A tyrosine on one helix, touched by both chains of the starting antibody Fv, is the landmark of this site on a Pseudomonas four-cysteine protein of the VF_A0006 family.

Target sequence: MSYKVSAICFLVMAFSSGAFADDDEYNACLLQYQKDAKTNLSAYLIEYACRKTYQEGAFLLGKEKAYYECLLKNIPGVENSMAVNQIQNACRRQYLE

Starting Fv: VH: EVKLVESGGDLVKPGGSLKLSCAASGFTVKKYLMSWVRQTPDKRLEWVATITPYGGSTYYPDSVKGRFTISRDNAKNTLYLQIDSLKSEDTAIYFCARGEFLPIYAYWGQGTSVTVSS VL: DIVMTQSPATLSVTPGDRVSLSCRASQTVGDNLHWYQQKSHESPRLLIKFAKTLESGIPSRFSGSGSGSDFTLSINSVEPEDVGVYYCQNSVDFTTTFGGGTKLEIK

Predicted structure:
Amino acid sequence: MSYKVSAICFLVMAFSSGAFADDDEYNACLLQYQKDAKTNLSAYLIEYACRKTYQEGAFLLGKEKAYYECLLKNIPGVENSMAVNQIQNACRRQYLE
Amino acid sequence: EVKLVESGGDLVKPGGSLKLSCAASGFTVKKYLMSWVRQTPDKRLEWVATITPYGGSTYYPDSVKGRFTISRDNAKNTLYLQIDSLKSEDTAIYFCARGEFLPIYAYWGQGTSVTVSS
Amino acid sequence: DIVMTQSPATLSVTPGDRVSLSCRASQTVGDNLHWYQQKSHESPRLLIKFAKTLESGIPSRFSGSGSGSDFTLSINSVEPEDVGVYYCQNSVDFTTTFGGGTKLEIK
Repeated sequence: MSYKVSAICFLVMAFSSGAFADDDEYNACLLQYQKDAKTNLSAYLIEYACRKTYQEGAFLLGKEKAYYECLLKNIPGVENSMAVNQIQNACRRQYLE
Repeated sequence: EVKLVESGGDLVKPGGSLKLSCAASGFTVKKYLMSWVRQTPDKRLEWVATITPYGGSTYYPDSVKGRFTISRDNAKNTLYLQIDSLKSEDTAIYFCARGEFLPIYAYWGQGTSVTVSS
Repeated sequence: DIVMTQSPATLSVTPGDRVSLSCRASQTVGDNLHWYQQKSHESPRLLIKFAKTLESGIPSRFSGSGSGSDFTLSINSVEPEDVGVYYCQNSVDFTTTFGGGTKLEIK
């Protein structure tokens, strides 16, 4: 009984903290990808993709999710803002157009 | 509903100062790239300031750099443009506009009119 | 600064005409070219982003083409409500410039 109650309380805290889980996933996204942002545009696109996926994604279309994942996969580590812009355009052409 | 309402436009003399406001509703101002764009009497559009989300890096064209300052008050969800050392060529309608990660403006306010006249 | 040059300055047309408005950038902007419409006494309205992508709610008679430095906005059958000024804009970074505009009017 107490072990099951303890497990349930842990799960309830996780589920009942849906807004906190969204913040947790968003922050985890930033921590994973922002360490490799090499330009201001990169940092923006990473934050934008994390926010759209994990904080504003309640009605996210599959193609939109794929676009944001494309940004997060391909933008970190890129040292040239022109290349970052080209990658963003390529992701948009592949998944949104 | 995203809504932007500018205010603070006035008739001012050359060398004077003015502070414009843009009250935002339906979104959180600090999460978006925000800009001021002015329209001169000849109907030309000129971008004059950008503030980036969160950390708030600011950008200006050379024509206004050093005289214009974009800022925001997150508690009031309001964007500002401080305009100093006003010149006759600053006469324009000033629009507040919302971008995303680049200055691509799907949302505009109605504009506020600034006239610089001696 | 990237200079955006629009032509013609004024275009007078008859309803139903197919029209094209030109925008030329002084250097390549890739796909980062956007089109706005401004009707009398209104704020600008985004029509097309990234050269070719129609903004939600914009009629399908509007289309965009081009890349790099030469761009065209087309209206395949002009309607009377299309009267206004059309602006192109680059957005290759956090700064931006607009073209001088093309005024579309009905004969």

All structures and effects on binding described here come from computer modelling rather than measurement. Numbering runs sequentially along each chain. Binder residues carry VH or VL, and unprefixed residues are the target's, including that tyrosine, Y44. Each design is made from, and compared with, the best so far, called the template.

## VH P53E

What does glutamate do in place of this CDR-H2 proline? The mutation is computed to be highly favorable, and the design becomes the template. Proline only rests against Y44. Glutamate keeps that contact, adds a hydrogen bond to Y44 and forms a salt bridge with R51, so one carboxylate serves two partners, which probably explains the gain. Meanwhile VH Y54 moves from E47 to R51, and VH L102 settles against Y44.

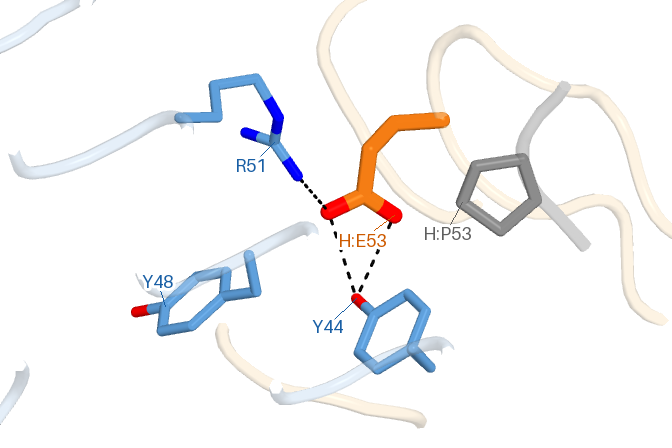
VH P53E with Y44, Y48 and R51, showing the old side chain in gray, the new one in orange and target residues in blue. Throughout, dashed lines are the polar contacts of just the one model drawn; the text goes by what most predictions agree on, which may be fewer bonds.

## VH G55Q

Does a glutamine at this CDR-H2 glycine help? Predicted binding is about the same, and the template stays. Glycine has no steady partner, whereas glutamine lies against E47, and VL D93 also meets L41. Extra contacts alone need not improve a design.

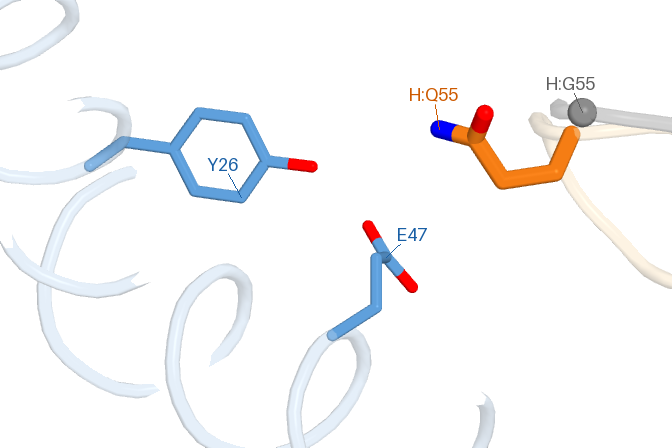
VH G55Q beside target Y26 and E47.

## VL T53K

How does lysine fare in place of threonine in CDR-L2? It is computed to be neutral and is not kept. Threonine only grazes E97 in the template, and lysine finds no lasting contact despite its complementary charge. VL D93 again touches L41 without evident benefit.

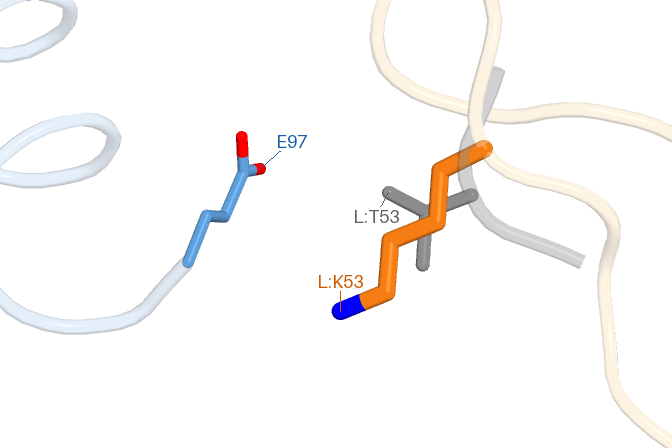
VL T53K and target E97.

## VH Y54R + VL D31G + VL F50L

What happens when CDR-H2, CDR-L1 and CDR-L2 change together? This design is expected to be a much weaker binder and is dropped. In the template, VH Y54 lies against R51, VL D31 pairs with R92 and R93, and VL F50 leans on R92. The mutant cannot be placed reliably on the target, so its contacts are unknown. Removing an acid and two rings from around these arginines while adding a positive charge is plausibly costly, but no single mutation can be blamed.

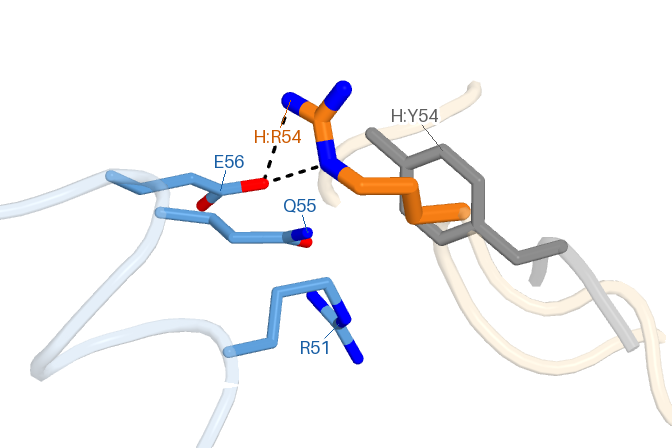
VH Y54R with target R51, Q55 and E56.

## VL D31E

Does a longer acid suit CDR-L1? The mutation is computed to be unfavorable, so aspartate stays. Both acids form salt bridges with R92 and R93, and glutamate also presses against N89 and R93. However, neighboring VL N32 loses its hydrogen bond to N85, suggesting that the extra methylene disturbs a closely fitted polar network.

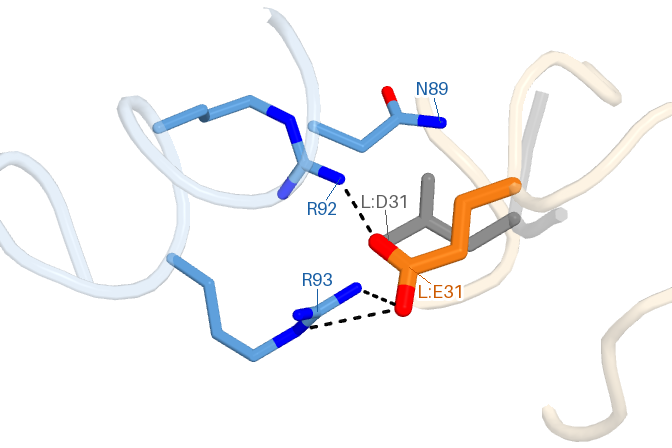
VL D31E among target N89, R92 and R93.

## VL N32Y

What about tyrosine for the asparagine next door? A much weaker binder is expected, and the template is unchanged. Asparagine hydrogen-bonds to N85 and N89. Tyrosine instead lies against N85 and bonds to its backbone and to Q88, giving up N89. The compact amide seems to fit the two target asparagines in a way the bulky ring cannot reproduce.

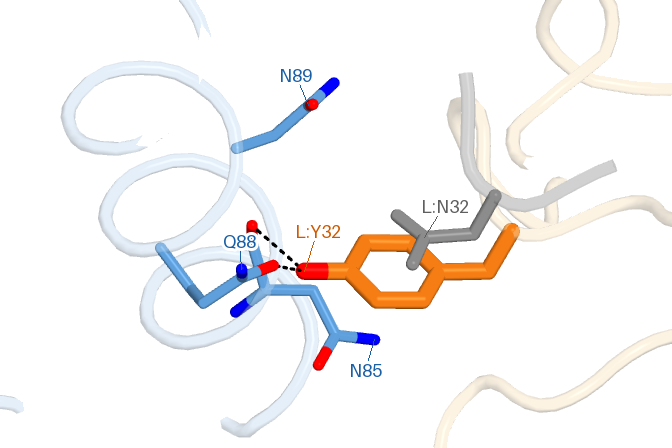
VL N32Y with target N85, Q88 and N89.

## VL F50Y

Does adding a hydroxyl to this CDR-L2 ring matter? It is computed to be favorable, and this design becomes the template. Both rings lie against R92, as aromatic faces often do with arginine. The only new contact is elsewhere, a hydrogen bond from VH Y54 to E56, so the local contacts do not explain the gain.

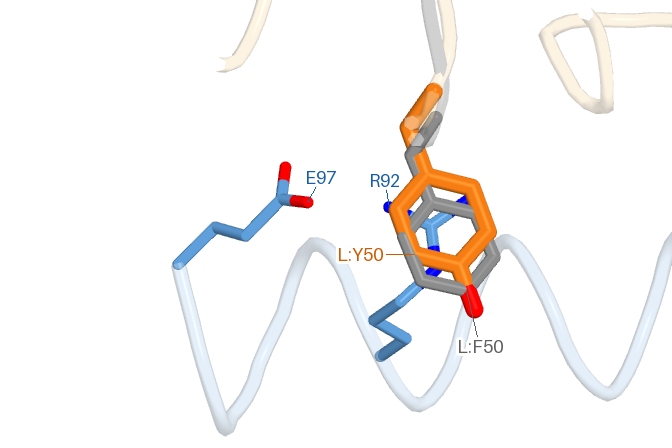
VL F50Y beside target R92 and E97.

## VL V92R

How does arginine compare with valine in CDR-L3? It is computed to be strongly unfavorable, and valine stays. Both residues touch N85 and hydrogen-bond to it through their backbone, so the contacts leave the loss unexplained. One possibility is that a long, charged side chain is hard to accommodate where a small hydrophobic one fits.

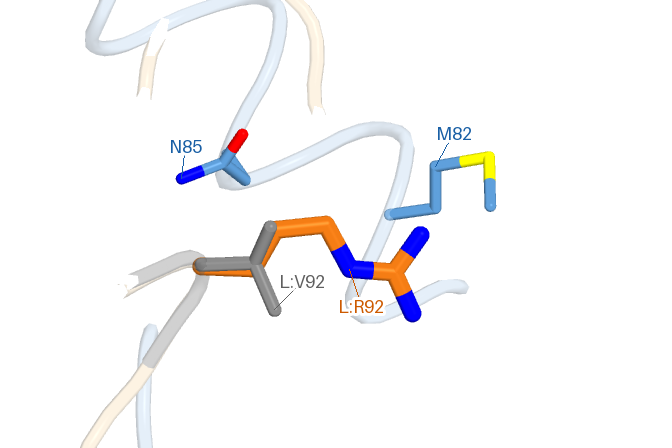
VL V92R with target M82 and N85.

## VH K30R

What comes of exchanging one basic residue for another in CDR-H1? Expected binding hardly moves, and lysine is retained. Neither side chain has a steady hold on the target, which fits the lack of effect.

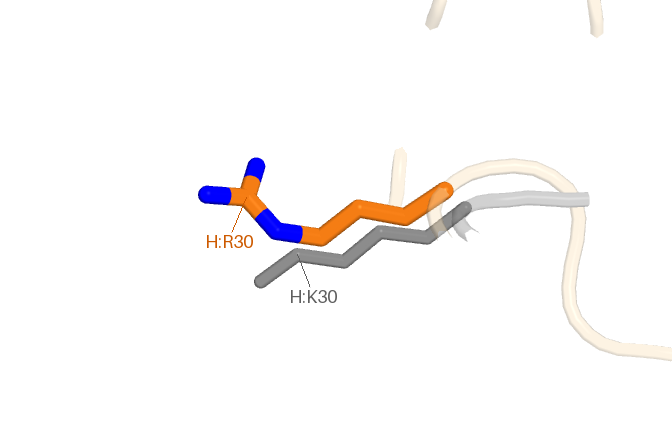
VH K30R, with no target residue near enough to draw.

## VL E55L

Does replacing a CDR-L2 acid with leucine make a difference? The computed effect is negligible, so the template stands. Neither glutamate nor leucine engages the target consistently, and the charge here appears to matter little.

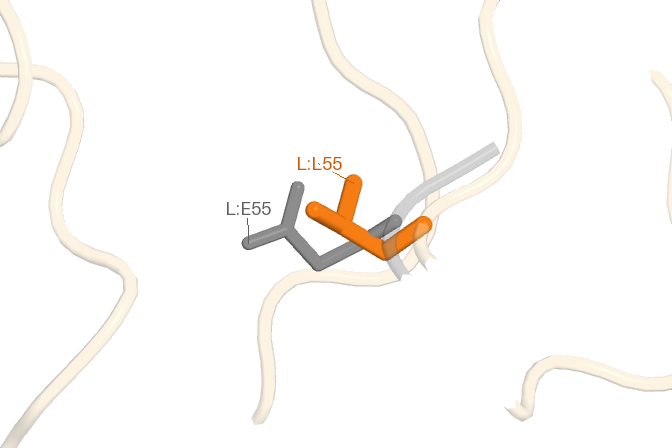
VL E55L, with no target residue in drawing range.

## VH F101L

Can leucine stand in for the CDR-H3 phenylalanine? The result is expected to be a weaker binder and is set aside. Phenylalanine nestles against L45, Y48 and Q88. Leucine keeps those partners and adds contact with Y44, including a backbone hydrogen bond, but VH L102 loses both L41 and Y44. The ring may fill this patch better while holding its neighbor in place.

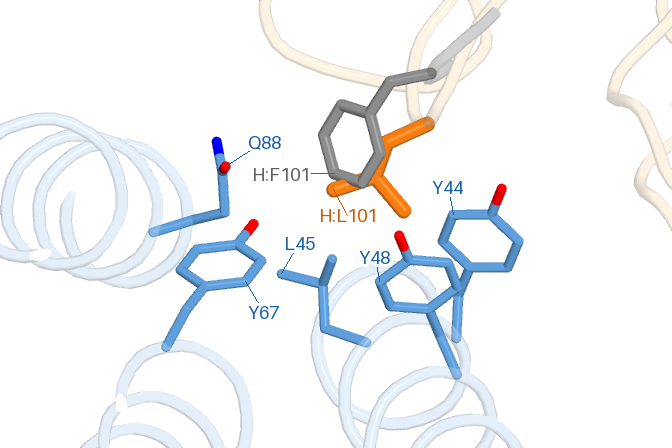
VH F101L among target Y44, L45, Y48, Y67 and Q88.

## VL Y50D

How does aspartate do in place of the CDR-L2 tyrosine? The mutation is computed to be very unfavorable, and tyrosine stays. Aspartate still touches R92 but forms no salt bridge, and a new contact between VL V92 and M82 does not compensate. The likely loss is the ring's broad surface against the arginine.

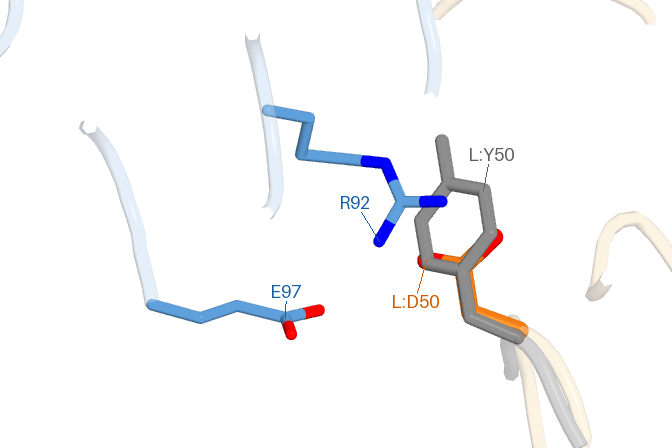
VL Y50D beside target R92 and E97.

## VH T52V

What if this CDR-H2 threonine becomes valine? An equally strong binder is expected, or nearly so, and threonine remains. The two similarly shaped side chains both rest on Y44, suggesting that the hydroxyl contributes little in this template.

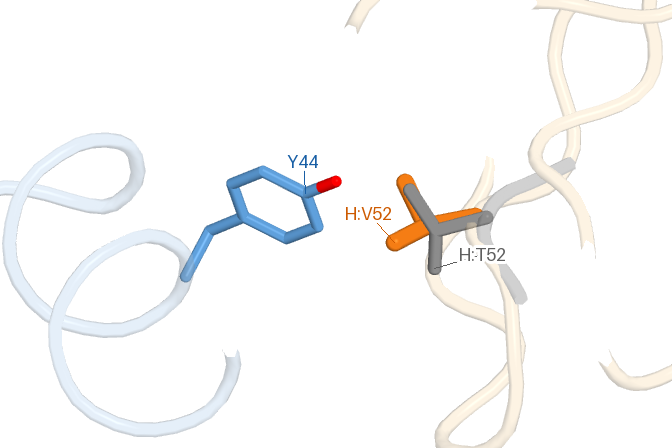
VH T52V and target Y44.

## VL Y50E

Does glutamate, with more reach than aspartate, suit this CDR-L2 position? This design too is expected to be a far weaker binder and is discarded. Glutamate replaces the ring's contact with a salt bridge to R92, but VL D31 loses its own bridge to that arginine. VL N32 also lets go of N89, and VH L102 of L41, although VH Y59 gains N40. The new ion pair apparently competes with an existing one, and both acids point to the value of a ring here.

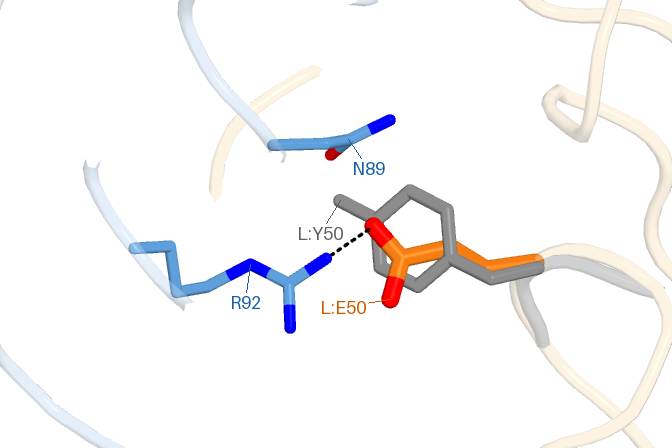
VL Y50E with target N89 and R92, the old binder overlaid on the new pose.

## VH G55Q + VH P103T + VL T95L

What does the earlier glutamine do alongside mutations in CDR-H3 and CDR-L3? Together they are computed to be favorable, and all three enter the template. VH Q55 again reaches E47, which glycine does not, while VH 103 and VL 95 have no steady target contact before or after. Elsewhere VH Y59 meets N40, VL V92 meets M82 and VL D93 hydrogen-bonds to S81, while VH Y54 loses its bond to E56. The loops may be settling differently, but no one mutation earns the credit: VH G55Q alone is neutral on an earlier template, and the others are untested singly.

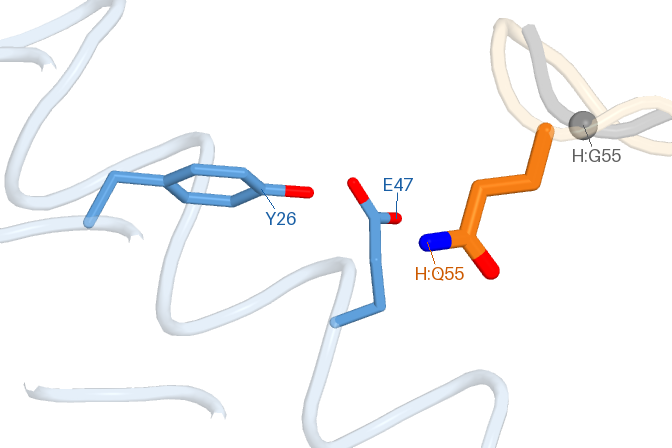
VH G55Q, one of the combined mutations, with target Y26 and E47.

## What this target wants

The best design carries VH P53E + VH G55Q + VH P103T + VL F50Y + VL T95L. It is expected to be a much stronger binder than the start, and its interface is modelled with confidence.

Final Fv: VH: EVKLVESGGDLVKPGGSLKLSCAASGFTVKKYLMSWVRQTPDKRLEWVATITEYQGSTYYPDSVKGRFTISRDNAKNTLYLQIDSLKSEDTAIYFCARGEFLTIYAYWGQGTSVTVSS VL: DIVMTQSPATLSVTPGDRVSLSCRASQTVGDNLHWYQQKSHESPRLLIKYAKTLESGIPSRFSGSGSGSDFTLSINSVEPEDVGVYYCQNSVDFLTTFGGGTKLEIK

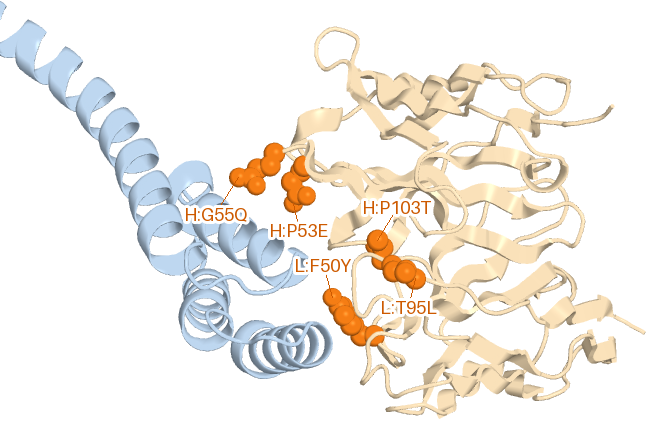
The final complex, with the target in pale blue, the binder in pale orange and side chains that differ from the start as orange spheres.

Around Y44, the predictions favor a glutamate at VH 53 that engages both the tyrosine and R51, beside a small branched residue, threonine or valine, at VH 52. Hydrophobic side chains cover the adjoining surface: VH F101 on L45 and Y48, and VH L102 and VL F94 on L41 and Y44.

Along the helix bearing N85 and R92, they favor a short acid at VL 31 for R92 and R93, a compact amide at VL 32 for N85 and N89, valine over arginine at VL 92, and an aromatic ring, preferably tyrosine, at VL 50.

The predictions argue against lengthening VL D31, putting a bulky ring at VL 32, trading VH F101 for leucine, or placing an acid at VL 50 simply because an arginine is near. Single mutations at positions with little or no target contact leave predicted binding about the same, and any new contact is best weighed against those it displaces.